# Varying a minibinder against dihydrofolate reductase

The target was dihydrofolate reductase from Halobacteria.

Target sequence: MSGRDSARPRVVLVAAVAENGVIGVDGGMPWHYPADLRHFKETTTGHPVVMGRTTYESIVADLGGPLPDRTNVVLSTRDLDLPEGAVLADSLDRALERAREAPGGDTVYVVGGETVYEQFLDRADALVLTEVPESPEGDTHFPAFDAEMWREVERREAGELAFVTYERR

Starting binder: RPLTDPELKATNHAHAERPIAKIERYKGGGQYQAAMRLILMTFMIAEPDDHDILGQLYILQREVKPRP

Here is the predicted structure of the unmutated complex.
């Protein structure tokens, strides 16, 4: 499916995933790899990003606002008062509509947390995963995905990390 | 009105300076886990060619990173 003229955006899940599937603990990441965060910025800048309310609130608490240069689509059934740069969506379909309307909306990145990854996996066209060489204890995990449904199309090593792209077969 | 590329980079530089000040306060107070978390979050907004911001972040990371 061509991305530029599609009526539906290309949906890409973006995550850093430990060897044991962990993506987080106590609302944060249990590892310290700046290269992954720089890769995240490089991948997502100029496109809408879809996230759960808890993830959004974490970003705002730390940075003082939404991720810049990316329309932040916040998935929540709560009535939220969101600043410029963020928009509310109360369903997966609404989130994709908001993303399509945003600058760079031919592609939307789903950036977590766990529940949001689980909800969007069946809609995803690609997975952009960072393989983190750790097995920490954690309370959130990236959803299992079927290797028969997903083909590895790119792998790039970066120090201890690997950046791996899967496309839906 | 859309920003030009230099205006966008200046805006993003300013966005990254705010968390740097907060990182310095965490570091000065001995809150190294909080400092590290915010250092990593700031890498998500720093421009890839903003060597000033990136240099500060790498220095701060070394200063708060646990020693083996």
């Amino acid at each position: 499916m061509s991305g530029r003229d599609s009526a539906r955006p290309r949906v890409v899940l973006v995550a850093a995933v430990a060897e044991n599937g962990v993506i987080g603990v106590d609302g944060g990441m249990p590892w310290h790899y700046p290269a992954d965060l720089r890769h995240f910025k490089e991948t997502t800048t100029g496109h809408p990003v879809v996230m759960g309310r808890t993830t959004y609130e974490s970003i705002v608490a730390d940075l003082g606002g939404p991720l810049p240069d990316r329309t932040n689509v916040v998935l929540s059934t709560r009535d939220l008062d969101l600043p410029e740069g963020a928009v509310l969506a109360d369903s997966l379909d609404r989130a994709l509509e908001r993303a399509r309307e945003a600058p760079g909306g031919d592609t939307v990145y789903v950036v977590g947390g766990e529940t949001v990854y689980e909800q969007f996996l069946d809609r995803a066209d690609a997975l952009v995963l960072t393989e983190v060489p750790e097995s920490p204890e954690g309370d959130t995990h990236f959803p299992a995905f079927d290797a028969e449904m997903w083909r590895e199309v790119e792998r790039r090593e970066a120090g201890e990390l690997a950046f791996v792209t899967y496309e839906r077969r | 009105r859309p920003l030009t590329d230099p205006e966008l980079k200046a805006t993003n530089h300013a966005h990254a300076e705010r968390p740097i000040a907060k990182i310095e306060r965490y570091k000065g107070g001995g809150q190294y886990q909080a400092a590290m978390r915010l250092i990593l979050m700031t890498f998500m907004i720093a421009e890839p060619d903003d060597h000033d911001i990136l240099g500060q972040l790498y220095i701060l990371q070394r200063e708060v990173k646990p020693r083996p």

Every structure and every effect on binding described here was predicted by computation, not measured.

## The central helix

The first candidate changed the binder's methionine 36 to arginine and leucine 40 to phenylalanine. Both original residues, on helix 2, lay against target His32, and Leu40 also touched target Pro34 and Leu37. The variant was predicted to bind less tightly than the start. It had no reliable pose, and either the added charge or the bulkier ring could have been responsible.

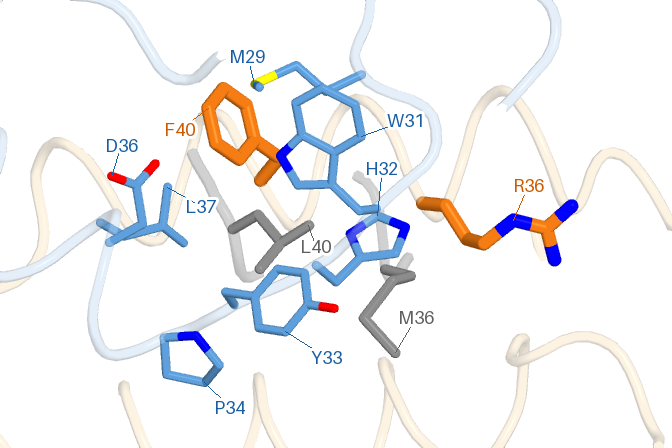
Methionine 36 to arginine and leucine 40 to phenylalanine near target His32, Pro34 and Leu37, with old side chains gray, new ones orange and target residues blue. The close-ups each come from a single predicted structure, whose polar contacts are dashed; the text goes by what most predictions agree on, which may be fewer bonds.

The next candidate changed arginine 37 to valine and leucine 40 to lysine. Arg37 had formed a salt bridge with target Asp62. The modelled complex showed impaired binding, and its geometry was uncertain. Losing the bridge and putting a charge into a nonpolar contact were both plausible costs.

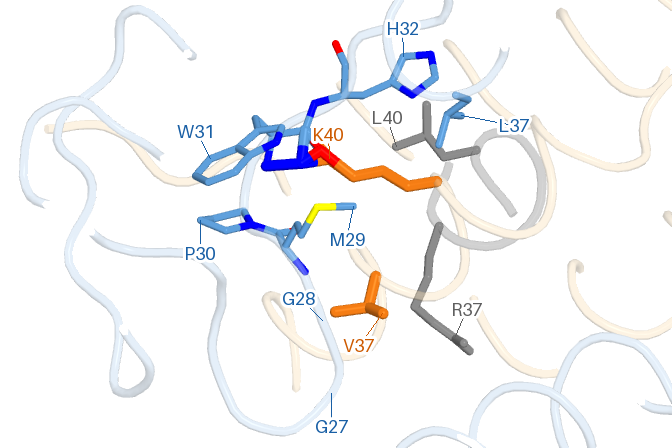
Arginine 37 to valine and leucine 40 to lysine near target Gly28, His32 and Leu37.

Methionine 41 to alanine shortened a side chain that rested on target Ile59, Asp62 and Leu63. The edit appeared beneficial to predicted binding, making this the best design so far. Ala41 still touched Asp62 and Leu63 but no longer reached Ile59. Its small methyl group may have let the helix settle more comfortably.

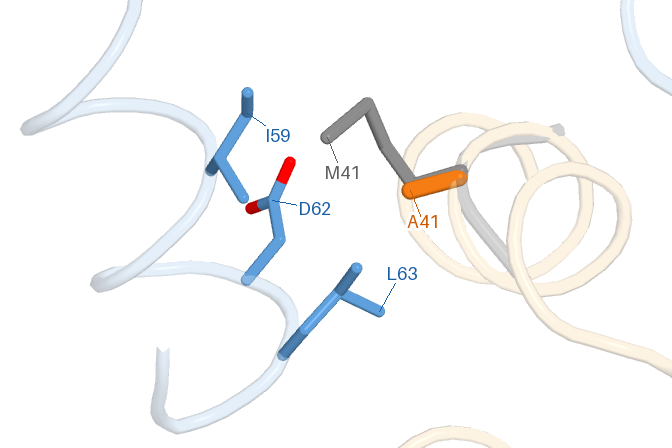
Methionine 41 to alanine beside target Ile59, Asp62 and Leu63.

## Around the target's Arg38, Lys41 and Asp69

With Ala41 in place, alanine 46 to glycine altered a loop residue that only grazed target Lys41. This variant was expected to bind far less tightly than the best design so far. No dependable pose emerged. So faint a contact hardly explained the drop, though flexible glycine may have loosened the end of helix 2.

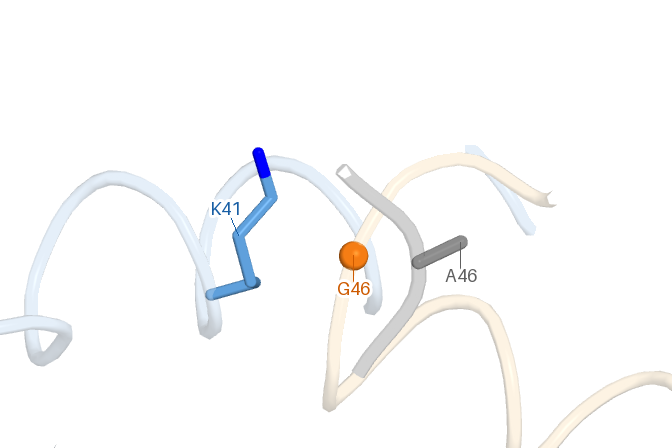
Alanine 46 to glycine near target Lys41.

Leucine 54 to aspartate replaced a helix 3 residue that leaned on target Arg38. Following the edit, computed binding was severely impaired and the binder's placement was unclear. Aspartate can pair with arginine, but nonpolar contact along the arginine's stem probably mattered more here.

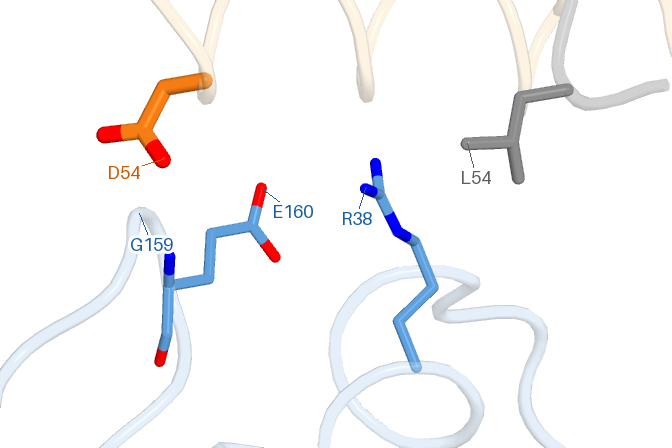
Leucine 54 to aspartate near target Arg38, with the variant laid onto the earlier design's pose.

On helix 1, leucine 8 to lysine changed a residue that just brushed target Asp69. The edit appeared inconsequential for predicted binding and was not kept. Lys8 also scarcely reached Asp69, suggesting that a nearby opposite charge was not enough by itself.

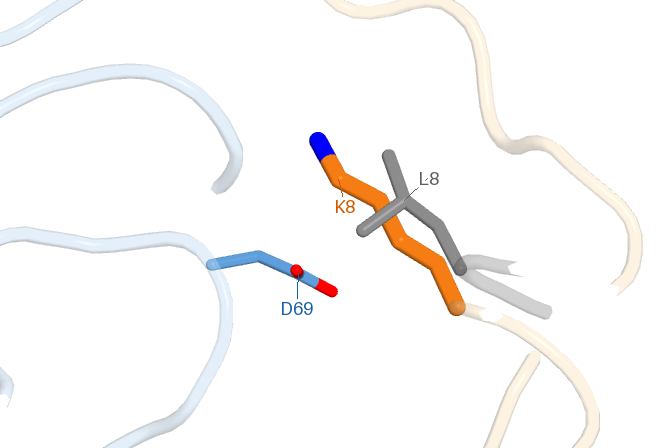
Leucine 8 to lysine near target Asp69.

## The patch around the target's Pro34

Phenylalanine 43 to leucine swapped out a helix 2 ring that sat against target Pro34 and Arg38. The variant was predicted to bind much less tightly and could not be placed with confidence. Leucine likely lacked the broad, flat surface to cover both residues.

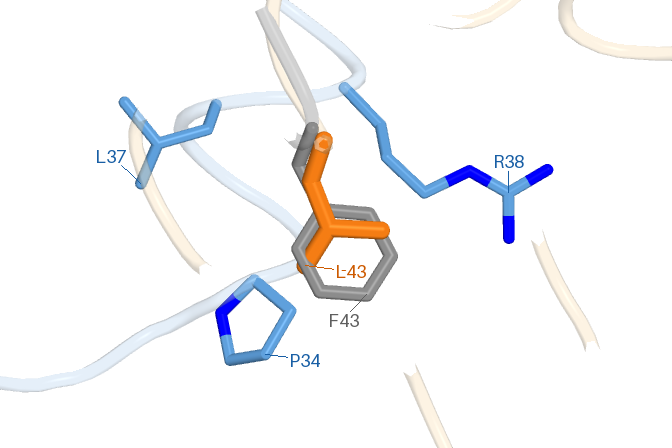
Phenylalanine 43 to leucine near target Pro34 and Arg38, overlaid on the earlier design's pose.

Leucine 40 to isoleucine reshaped the side chain touching target His32, Pro34 and Leu37. The complex showed sharply impaired binding in the prediction, with no settled arrangement. The two residues are equal in size, so isoleucine's branch next to the backbone probably fitted poorly.

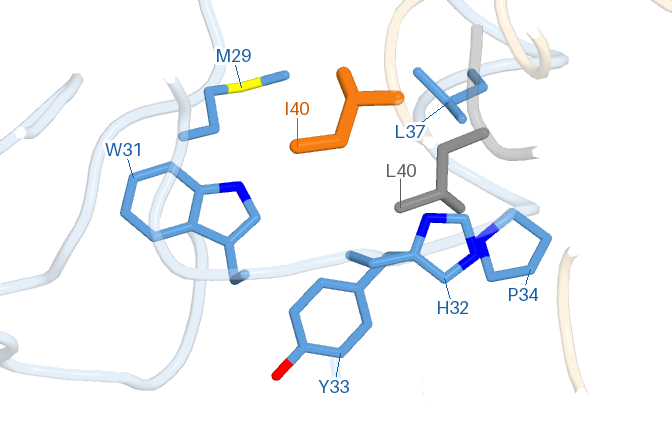
Leucine 40 to isoleucine among target His32, Pro34 and Leu37.

Another candidate combined leucine 8 to arginine, at the fringe of target Asp69, with glutamine 61 to phenylalanine, where helix 3 met target Pro34. Together they appeared highly beneficial to predicted binding, and both joined Ala41 in the best design so far.

Arg8 lay against Asp69 and formed a salt bridge with it, while Phe61 covered target His32 as well as Pro34. Binder Pro66 also gained contact with His32, and binder Lys22 lost its hydrogen bond to the backbone of target Ala61. Arginine's reach and the ring's wide face may both have helped, but neither edit was tested alone.

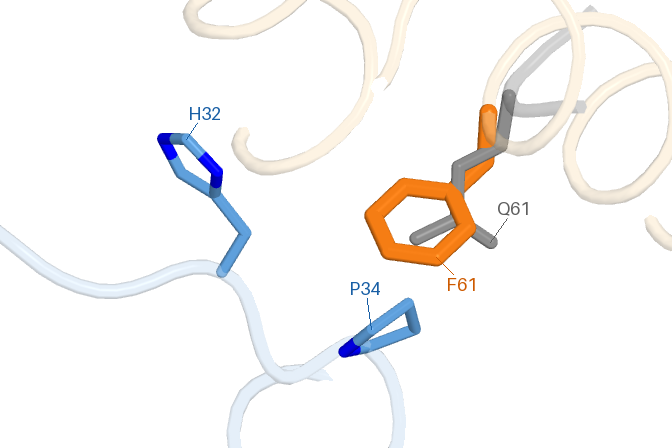
Glutamine 61 to phenylalanine beside target His32 and Pro34.

## Along helix 2

Isoleucine 45 to valine trimmed a residue nestled against target Leu63 and Pro68. The variant was expected to bind less tightly than the best design so far. Val45 kept both partners but, being one carbon smaller, presumably filled the space less well.

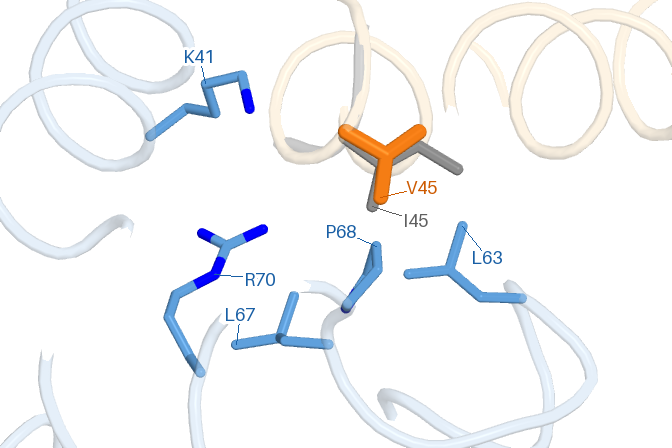
Isoleucine 45 to valine beside target Leu63 and Pro68.

Arginine 37 to glycine came paired with glutamate 47 to serine. Arg37 had bridged to target Asp62, while Glu47, in the loop, had bridged to target Lys41 and sat near the like-charged target Asp69. Following these edits, modelled binding was greatly impaired and no trustworthy pose remained. The loss of either salt bridge, or glycine's tendency to weaken a helix, could have contributed.

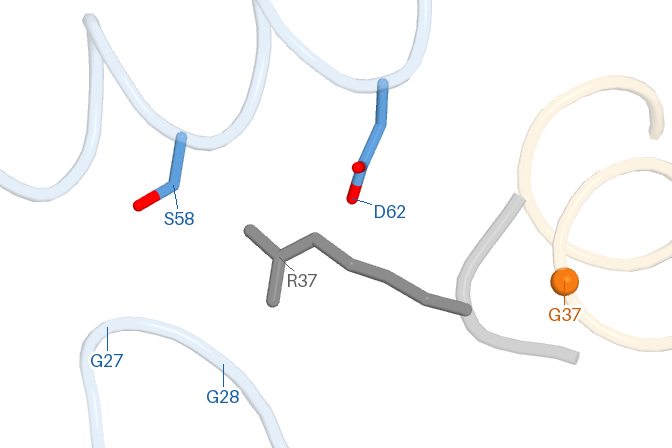
Arginine 37 to glycine near target Ser58 and Asp62.

Methionine 36 to serine changed a side chain resting on target His32. The edit appeared strongly detrimental to computed binding, leaving the pose unresolved. Short, polar serine probably could not cover the histidine ring as methionine had.

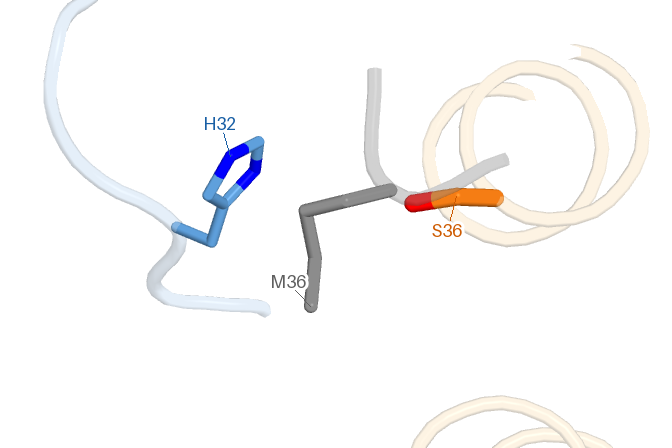
Methionine 36 to serine beside target His32.

Alanine 41 to glutamate revisited the position touching target Asp62 and Leu63. This variant was predicted to bind far less tightly, and its contacts could not be read reliably. Glutamate likely brought back the bulk that alanine had removed, while adding repulsion from Asp62.

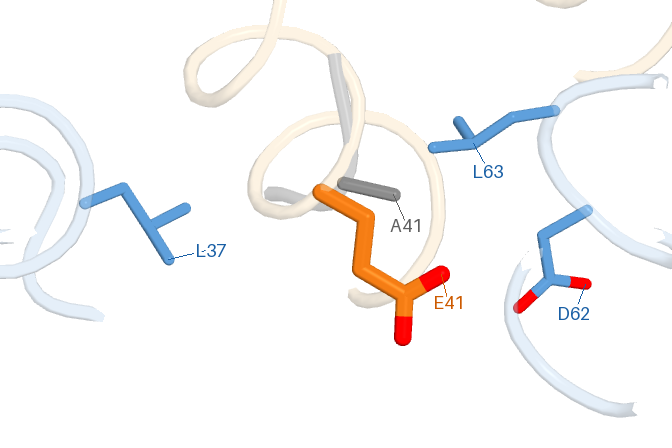
Alanine 41 to glutamate near target Asp62 and Leu63.

Isoleucine 45 to leucine moved a branch in the side chain facing target Leu63 and Pro68. The computed complex showed badly impaired binding and no clear docking geometry. Since valine had cost less, this site seemed to prefer branching next to the backbone, the reverse of binder position 40.

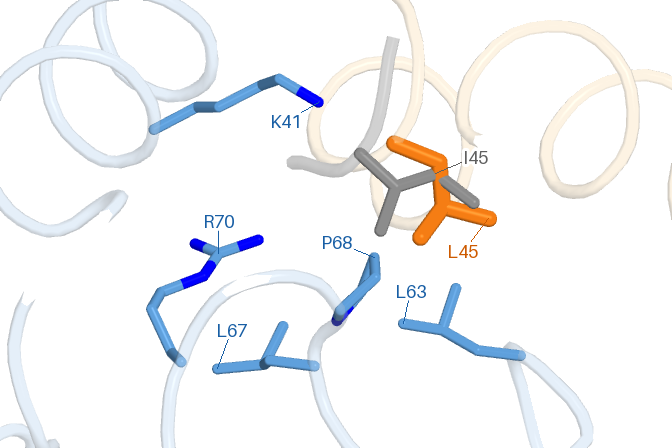
Isoleucine 45 to leucine beside target Leu63 and Pro68.

## The edges of the interface

Threonine 11 to arginine changed a helix 1 residue with no consistent target contact. The edit appeared beneficial to predicted binding and was carried forward. Arg11 formed a salt bridge with target Asp69, which plausibly outweighed the loss of binder Pro66's contact with target His32.

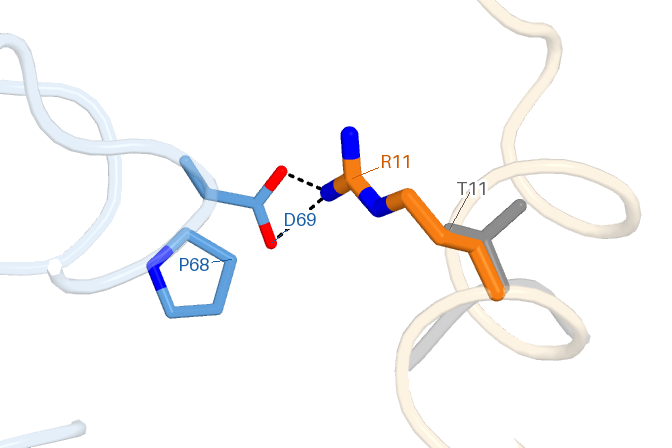
Threonine 11 to arginine near target Pro68 and Asp69.

Proline 48 to tryptophan altered a loop residue that only skimmed target Arg38 and Lys41. The variant was expected to bind much less tightly, and it found no convincing pose. Those light contacts explained little, but the loop may have needed proline's rigidity or lacked room for tryptophan.

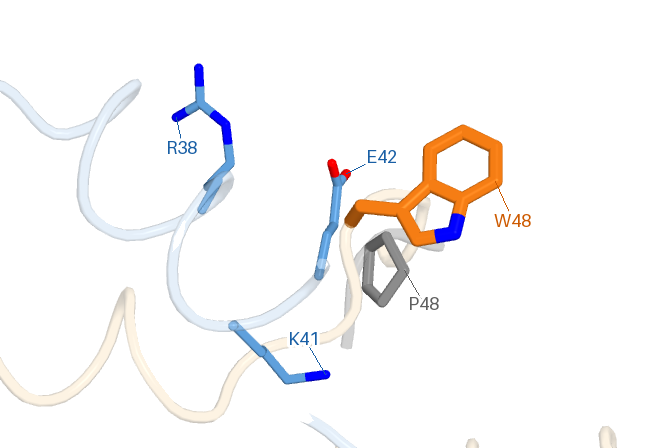
Proline 48 to tryptophan near target Arg38, Lys41 and Glu42.

## Beside the target's Asp62 and Leu63

Proline 19 to leucine replaced a helix 1 residue lying against target Leu63. Following the edit, the modelled complex showed improved binding, and this became the best design so far. Leu19 kept the contact, and binder His15 now touched Leu63 and hydrogen-bonded to its backbone. Binder Arg37 gained packing against target Asp62, while binder Ala41 lost touch with Leu63. Proline strains helices, so replacing it may have let helix 1 sit better.

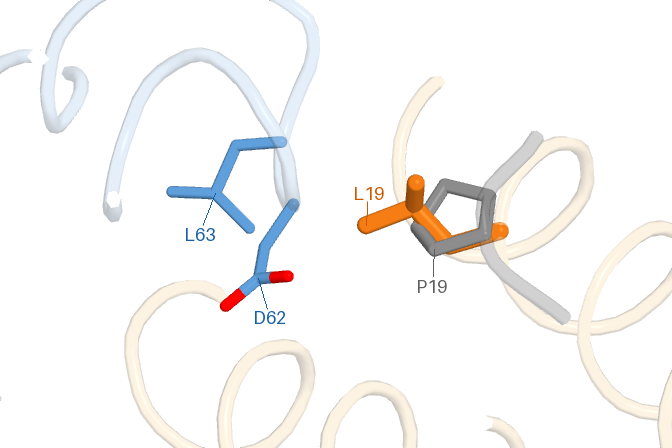
Proline 19 to leucine near target Asp62 and Leu63.

Arginine 37 to histidine changed a residue that both pressed against target Asp62 and formed a salt bridge with it. The edit appeared inconsequential for predicted binding, so arginine stayed. His37 kept the packing and made a hydrogen bond to Asp62, which apparently stood in for the bridge.

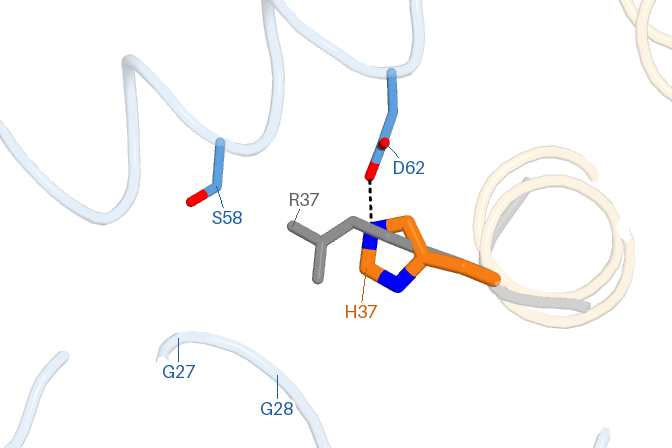
Arginine 37 to histidine near target Ser58 and Asp62.

## The whole interface

The best design overall carried methionine 41 to alanine, leucine 8 to arginine, glutamine 61 to phenylalanine, threonine 11 to arginine and proline 19 to leucine. It was predicted to bind far better than the start, with a confidently modelled interface.

Final binder: RPLTDPERKARNHAHAERLIAKIERYKGGGQYQAAMRLILATFMIAEPDDHDILGQLYILFREVKPRP

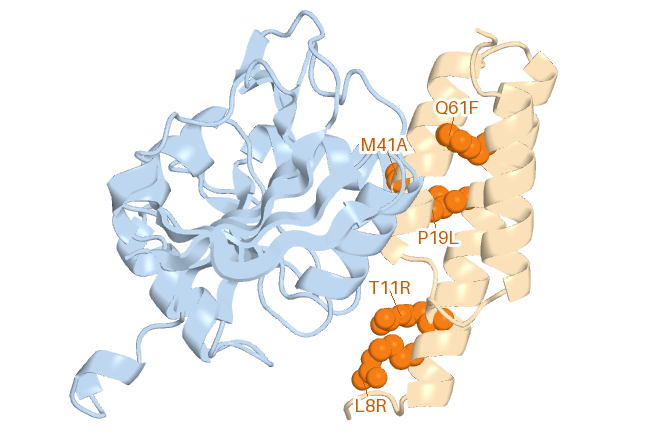
The final complex, with the target pale blue, the binder pale orange and side chains that differ from the start as orange spheres.

The predictions favored a closely fitted nonpolar core on helix 2. Binder Met36, Leu40 and Phe43 covered the target's His32, Pro34, Leu37 and Arg38, supported by Leu54, Tyr58 and Phe61 from helix 3. Binder Ile45 fitted against target Leu63 and Pro68. Binder Met44, which was never varied, reached target Leu37, Phe40 and Leu67. Small alanine was preferred at binder position 41, and leucine over proline at 19.

Around that core, the favored designs gave the target's charges polar partners: Arg8, Arg11 and Asn12 for target Asp69, arginine or histidine at 37 for target Asp62, and Glu47 for target Lys41. The predictions argued against acidic residues at binder positions 41 and 54, smaller side chains at 36, 43 and 45, and glycine at 46 or tryptophan at 48 in the loop. Even exchanging leucine and isoleucine at 40 or 45 was strongly disfavored, so the core seemed to need matching shapes as well as nonpolar chemistry.